# Side-chain recognition between a minibinder and a conjugal transfer protein

A phenylalanine one residue short of the C-terminus marks the site studied here on a conjugal transfer protein from Enterobacterales. It lies in a loop, between an arginine and a second phenylalanine, and all three helices of an 80-residue minibinder reach it.

Target sequence: MKKYLSVTLMALSISIYSIPTKAADPCQPVLCMWGLVATGSVQDGCSGSVNNYFSQISFKHGKFSASRTEKKRRGWLTNNCPSASPAYVDKIQNKFGRLRFF

Starting binder: MSLEEQFEFAYRNARKYLRREFYYFLSEGIREPKELKRELLKEVALLGEDALVIMGDEKIQRRMLREFEKVVDEFVGEVQ

Computed backbone of the complex, before any changes:
Amino acid sequence: MKKYLSVTLMALSISIYSIPTKAADPCQPVLCMWGLVATGSVQDGCSGSVNNYFSQISFKHGKFSASRTEKKRRGWLTNNCPSASPAYVDKIQNKFGRLRFF
Amino acid sequence: MSLEEQFEFAYRNARKYLRREFYYFLSEGIREPKELKRELLKEVALLGEDALVIMGDEKIQRRMLREFEKVVDEFVGEVQ
Repeated sequence: MKKYLSVTLMALSISIYSIPTKAADPCQPVLCMWGLVATGSVQDGCSGSVNNYFSQISFKHGKFSASRTEKKRRGWLTNNCPSASPAYVDKIQNKFGRLRFF
Repeated sequence: MSLEEQFEFAYRNARKYLRREFYYFLSEGIREPKELKRELLKEVALLGEDALVIMGDEKIQRRMLREFEKVVDEFVGEVQ
């Protein structure tokens, strides 16, 4: 059990599930967006991160672009938390990355 | 965050989005009130679908749709 956990629980994965960290957790956006995926609601302390995530919105020639928005939001998540599990980032982006909603 | 707080947050941001689409339509020459309303209501339908995905509550989606029909009438009225 613990041997498998050490391999599958990269430091970021453990951080995501284990402990609310102290102030200024750079992975808070990934944690908060994963919480929204998992529970369907914005968790306490997450409104800022969720707002910032949905504010990443992109236009092409004056018109909303879902594909550019997905890329912008994905980049914002990975820039804030470079060691985030790609699987969790993918799940966040599959559900929310292309939405107009803020 | 409560459902009411999430709705107010979503309303504010969705209104900003719709106003940008409104100016875009005007810039493309869509100024006739019926045509402009038709295009804006298409965007409102998309915002309602997004609200359902995010909040998972059809009552909230219907509230978004109802409130944004009023917003569409407001924006179209600004042209006249």

Every structure and effect on binding described here is a prediction model's presumably reasonable guess, and none has been measured.

At the start, binder helix 2 lies along the target's tail at Leu99, Arg100 and Phe101. Helix 1 runs from target Val42, past Asn51 and Phe102, to the loop bearing Phe59. Each mutant is made from and compared with the best design so far, called the parent, and its mutations are carried forward only if it replaces that parent.

1. Binder Ala14, in helix 1 and without a steady target contact, is changed to Gly. The mutant is predicted to bind better and becomes the parent. Gly14 only grazes target Phe101, but binder Phe68 now rests against that ring. Removing the methyl group may let the ring settle further between the helices.

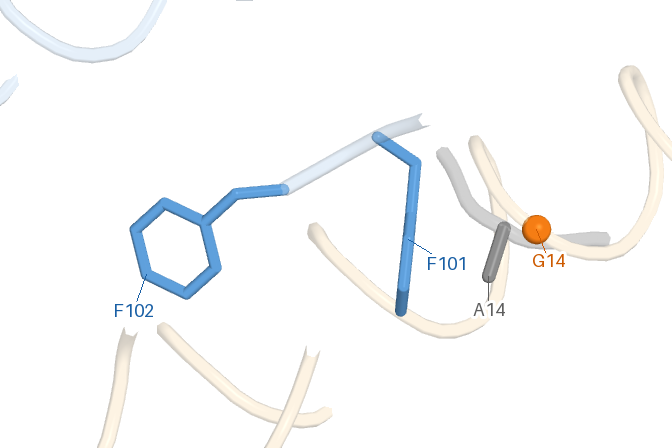
Ala14 to Gly, with the old side chain in gray, the new residue in orange, and target Phe101 and Phe102 in blue. Here and below, any dashes link polar atoms that lie close in one sampled model; only those that persist from model to model count as bonds in the text.

2. Glu43 to Trp replaces a helix 2 residue that forms a salt bridge with target Lys63. Predicted binding is greatly reduced. The binder can no longer be placed with confidence, perhaps because the charge pair is lost, perhaps because the indole is too bulky.

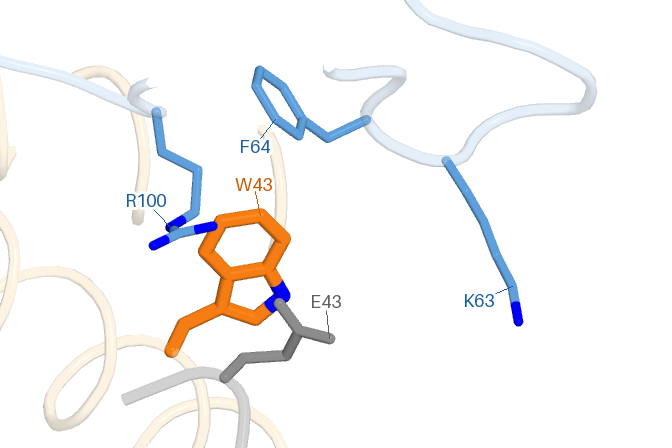
Glu43 to Trp, with target Lys63, Phe64 and Arg100.

3. In helix 1, binder Arg20 lies against target Phe59 and is mutated to Met. The mutant comes out far behind in the prediction, with no reliable pose. Methionine keeps a long, flexible chain, so the missing feature is plausibly the charged guanidinium group, which can interact favorably with an aromatic face.

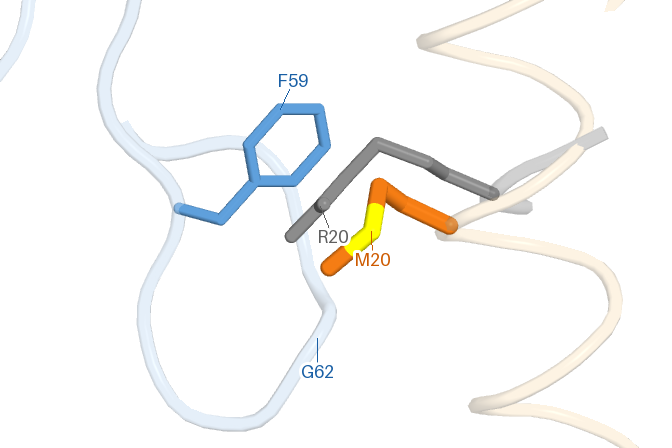
Arg20 to Met, beside target Phe59 and Gly62.

4. Leu46 to Thr shortens a helix 2 side chain that touches target Arg100. This mutant is predicted to bind far worse, and its placement is uncertain. Threonine probably covers less of the arginine's aliphatic stem, and it is also a poorer helix former.

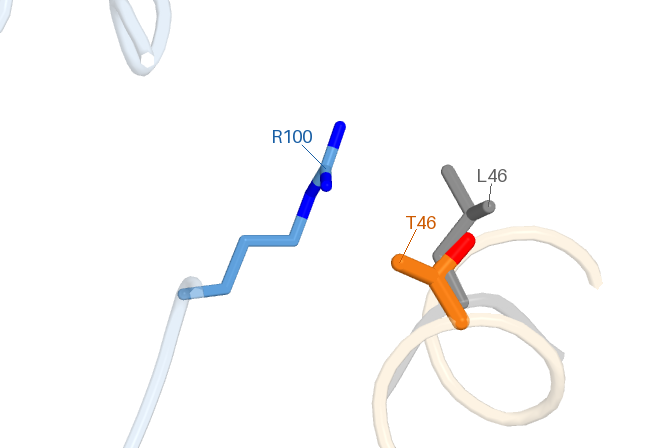
Leu46 to Thr, with target Arg100.

5. Tyr17 to Glu, Phe25 to Asn and Ile54 to Met are made together. In helix 1, Tyr17 contacts target Phe59, Phe64 and Arg100, while Phe25 brushes target Lys63. In helix 2, Ile54 meets target Leu99, Phe101 and Phe102. The combination is far inferior by the score and yields no dependable complex. Two broad packing contacts are probably disturbed at once, but the loss cannot be assigned to one mutation.

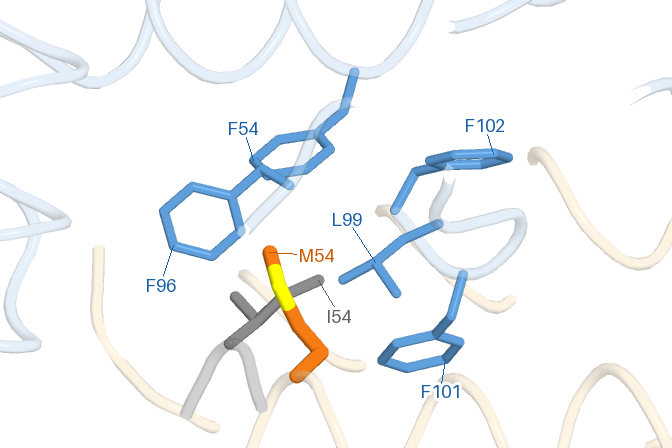
Ile54 to Met, among target Phe54, Phe96, Leu99, Phe101 and Phe102.

6. Asp50 to Pro alters a helix 2 residue that touches target Leu99 and Phe101 and holds target Arg100 by both a salt bridge and a hydrogen bond to its backbone. Predicted binding is sharply reduced, and no trustworthy pose emerges. Proline can make neither polar interaction and may also distort the helix.

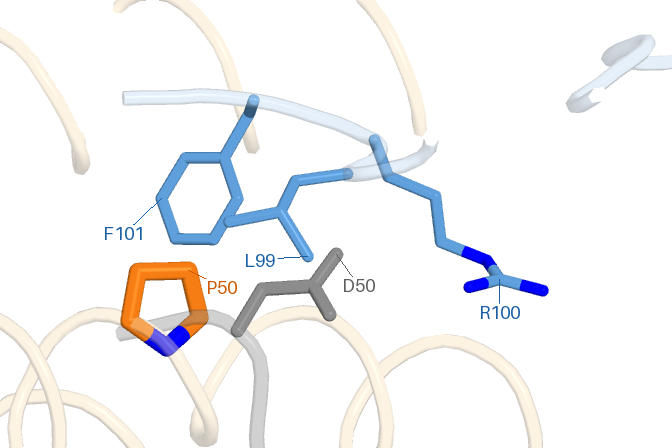
Asp50 to Pro, laid onto the parent's pose, with target Leu99, Arg100 and Phe101.

7. Each helix receives a mutation: Gln6 to Trp, Leu46 to Trp and Phe68 to Ile. The old residues touch target Phe102, Arg100 and Phe101, respectively. In the prediction the mutant comes out far behind. Its contacts cannot be read with confidence, so crowding by the added indoles is only a possible explanation.

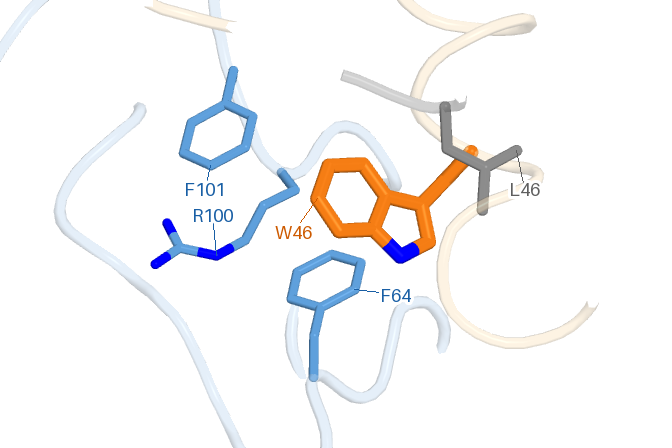
Leu46 to Trp, with target Phe64, Arg100 and Phe101.

8. Binder Met55, in helix 2, just reaches target Phe102 and is changed to Phe. Predicted binding is greatly improved, and this mutant becomes the parent. The new ring packs against Phe102, while binder Gln6 gains a contact with target Ser41 and a hydrogen bond to the backbone of target Gly40. Pairing the aromatic rings may steady the end of the target chain and help seat helix 1.

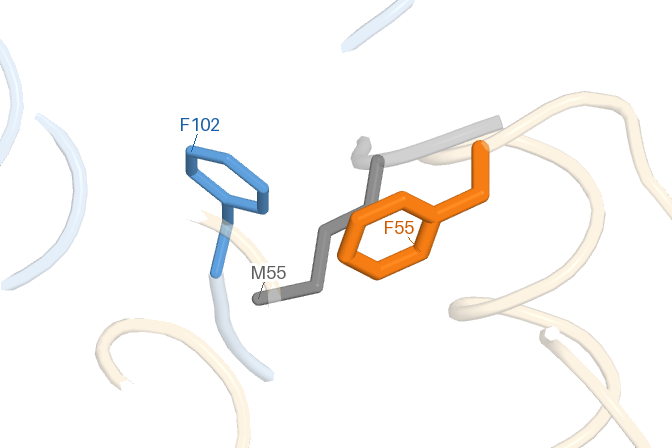
Met55 to Phe, beside target Phe102.

9. Glu8 to Gln, Phe9 to Met and Glu21 to Arg all fall in helix 1. Glu8 has no steady partner, Phe9 lies on target Val50, Asn51 and Phe102, and Glu21 skims target Phe59 and Gly62. The mutant is superior by the score, and all three mutations are kept. Gln8 remains free of the target, and Met9 retains the Val50 and Asn51 contacts. Arg21 lies against Phe59 and hydrogen-bonds to the Gly62 backbone, although binder Gln6 loses its bond to target Gly40. The arginine's contacts could explain the gain, but no mutant isolates them.

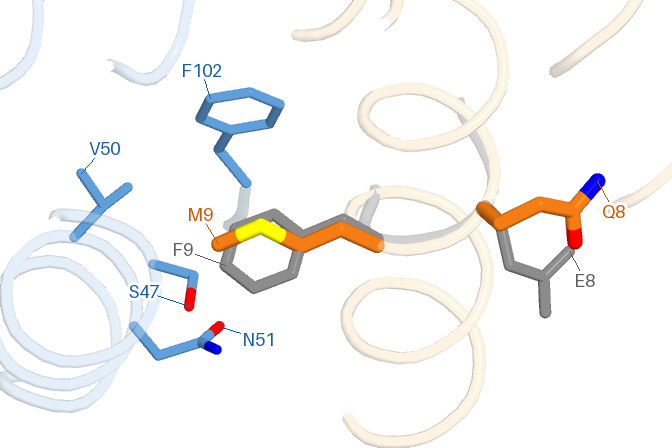
Phe9 to Met and Glu8 to Gln, with target Ser47, Val50, Asn51 and Phe102.

10. Met1 to Ile is combined with Tyr24 to Thr and Ala51 to Trp. The N-terminal Met1 pairs backbone to backbone with target Val42, Tyr24 in helix 1 covers target Gly62, and Ala51 in helix 2 grazes target Phe101. The mutant is predicted to bind worse. Ile1 keeps the pairing and adds a hydrogen bond to target Asp44, whereas Thr24 scarcely reaches Gly62. Trp51 presses on Phe101, but binder Ala10 and Met64 lose that ring, suggesting that the new contact displaces existing ones.

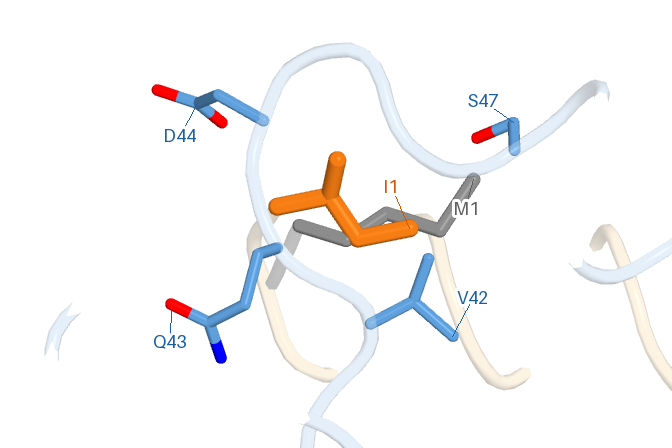
Met1 to Ile, with target Val42, Gln43, Asp44 and Ser47.

11. This mutant carries Arg20 to Ile, Leu47 to Asp and Met64 to Leu. In the parent, Arg20 touches target Phe59, Leu47 in helix 2 touches target Arg100 and Phe101, and Met64 in helix 3 also meets Phe101. Predicted binding is much reduced. Ile20 and Leu64 make no steady contact. Asp47 forms a salt bridge with Arg100, but binder Asp50 loses its own, so the new carboxylate appears to compete for the same partner.

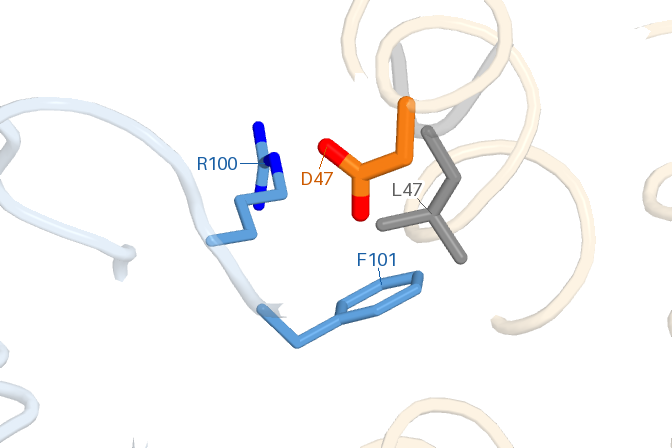
Leu47 to Asp, with target Arg100 and Phe101.

12. Gln6 to Lys accompanies Leu47 to Ile and Ala51 to Gly. Gln6 touches target Ser41, Val42 and Phe102 and hydrogen-bonds to the Val42 backbone. Leu47 spans target Arg100 and Phe101, and Ala51 just meets the latter. The mutant comes out far behind in the prediction. Lys6 bonds to the backbone of target Gly40 instead, Ile47 no longer reaches Arg100, and binder Met9 and Ala10 lose packing contacts. These scattered losses probably add up.

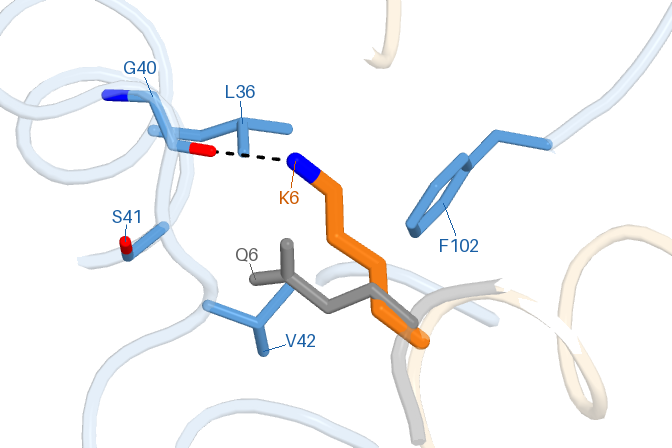
Gln6 to Lys, with target Leu36, Gly40, Ser41, Val42 and Phe102.

13. Asn13 to Tyr replaces a helix 1 amide that hydrogen-bonds to target Asn51 and to the backbone of target Phe102. The result is inferior by the score. Tyr13 keeps a bond to Asn51 and packs more widely, reaching target Phe101, but the backbone bond is gone. That polar link seems to be worth more than the added surface.

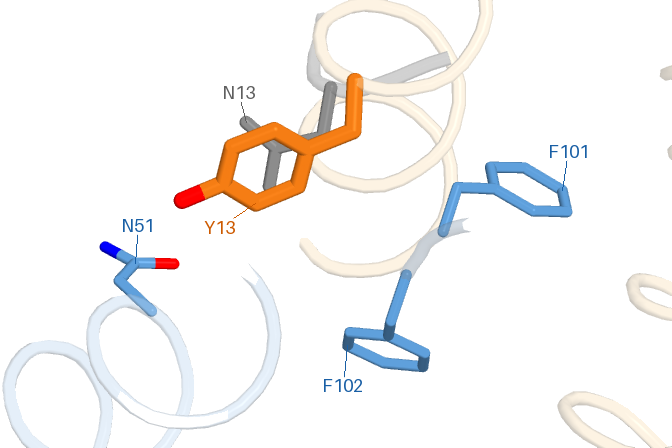
Asn13 to Tyr, with target Asn51, Phe101 and Phe102.

14. Binder Met9, resting on target Val50 and Asn51, is changed to Tyr. Predicted binding is essentially unchanged, and the parent stays. Tyr9 hydrogen-bonds to the backbones of target Asn51 and Phe102, but binder Asn13 loses its bond to Asn51 and binder Ala10 parts from target Phe101. Gains and losses apparently cancel.

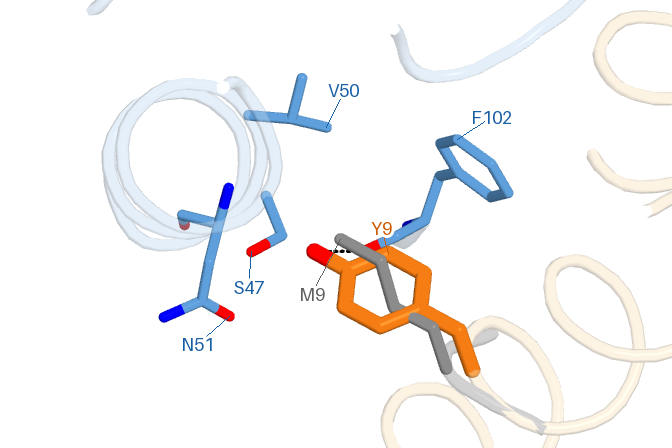
Met9 to Tyr, with target Ser47, Val50, Asn51 and Phe102.

15. Gln6 to Phe, Met9 to Trp and Leu46 to Asp change residues that meet target Val42, Val50 and Arg100, respectively. The mutant is predicted to bind far worse. Both rings find packing partners, and Asp46 forms a salt bridge with Arg100. However, Phe6 cannot hydrogen-bond to the Val42 backbone, and binder Asn13 loses its bond to target Asn51. The new contacts seemingly cannot make up for these bonds and the leucine's nonpolar surface.

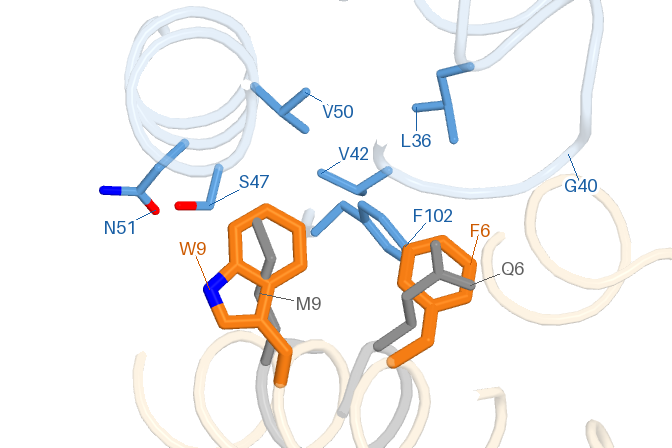
Met9 to Trp and Gln6 to Phe, with target residues including Leu36, Val42, Val50, Asn51 and Phe102.

16. Ala10 to Lys lengthens a helix 1 side chain lodged against target Phe101 and Phe102. By the score, the mutant is far inferior. Lys10 keeps only Phe102, binder Met1 separates from target Val42, and binder Gln6 leaves target Ser41. A long, charged chain in this snug position probably pushes the binder's N-terminus away.

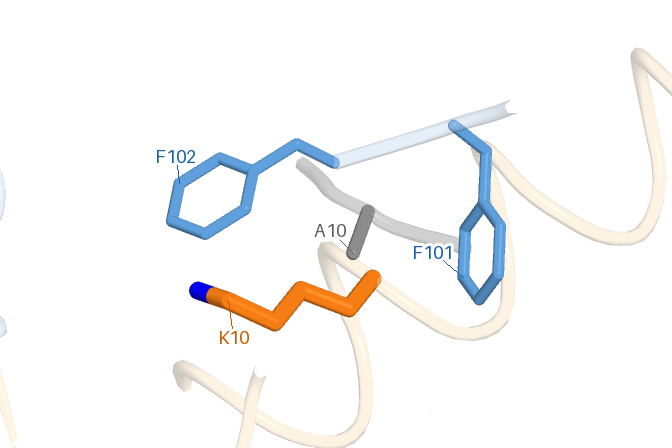
Ala10 to Lys, beside target Phe101 and Phe102.

17. Gln6 to Met, Tyr24 to Asn and Asp50 to Phe alter residues that, in turn, bond to the backbone of target Val42, cover target Gly62 and hold target Arg100. Predicted binding is greatly reduced, and the binder's position becomes uncertain. Losing the Asp50 carboxylate is a plausible cause, consistent with the proline mutant, though the other mutations may contribute.

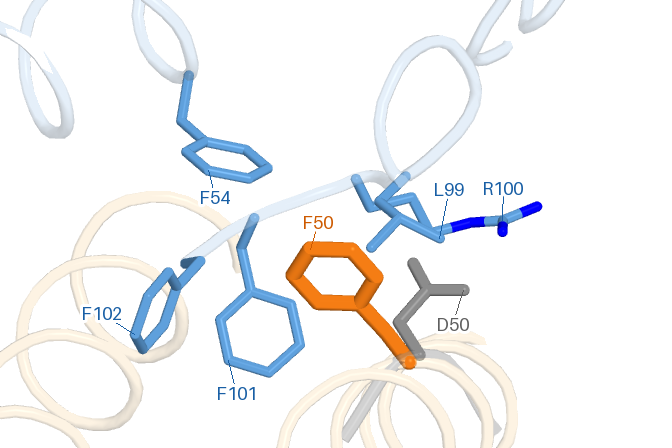
Asp50 to Phe, laid onto the parent's pose, with target Phe54, Leu99, Arg100, Phe101 and Phe102.

18. Phe68 to Leu trims a helix 3 residue that touches target Phe101. The mutant comes out about level in the prediction, and the parent is retained. Neither Leu68 nor binder Met64 now holds Phe101, which suggests that these helix 3 contacts are secondary.

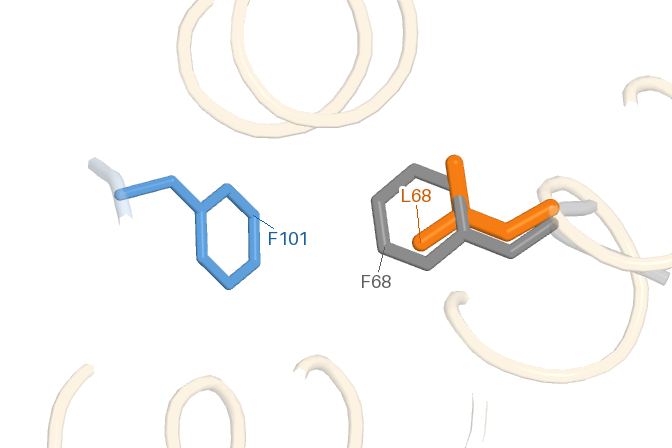
Phe68 to Leu, with target Phe101.

The best design overall is mutant 9, which carries Glu8 to Gln, Phe9 to Met, Ala14 to Gly, Glu21 to Arg and Met55 to Phe. It is predicted to bind far better than the starting binder, and its interface is modelled with confidence.

Final binder: MSLEEQFQMAYRNGRKYLRRRFYYFLSEGIREPKELKRELLKEVALLGEDALVIFGDEKIQRRMLREFEKVVDEFVGEVQ

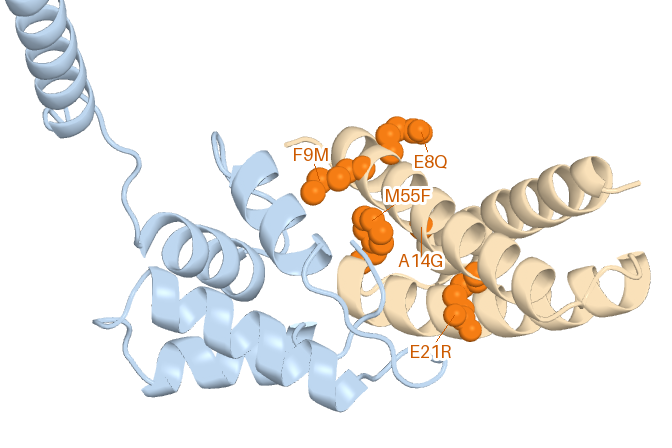
The final complex, with the target in pale blue, the binder in pale orange and the side chains that differ from the start as orange spheres.

The predictions favor a binder that fits closely around the target's Arg100, Phe101 and Phe102. Near the two rings, they prefer small residues at binder positions 10 and 14, a hydrogen-bonding Asn13, and Phe at 55, although that ring is not a steady contact in the final model. At target Arg100 they favor the carboxylate of binder Asp50 with nonpolar support from Leu46, and probably from Leu47 and Ile54 along the same tail. Farther out, they favor binder Glu43 near target Lys63 and binder Arg20 against target Phe59. Support for binder Gln6, Tyr17, Arg21 and Tyr24 comes only from combined mutations, while position 9 accepts Met or Tyr and position 68 accepts Phe or Leu.

The predictions disfavor a long, charged residue at binder position 10, proline at 50 and, less certainly, extra carboxylates at 46 or 47. They also give little reward to large rings that gain surface at the expense of existing packing or hydrogen bonds to the target's backbone.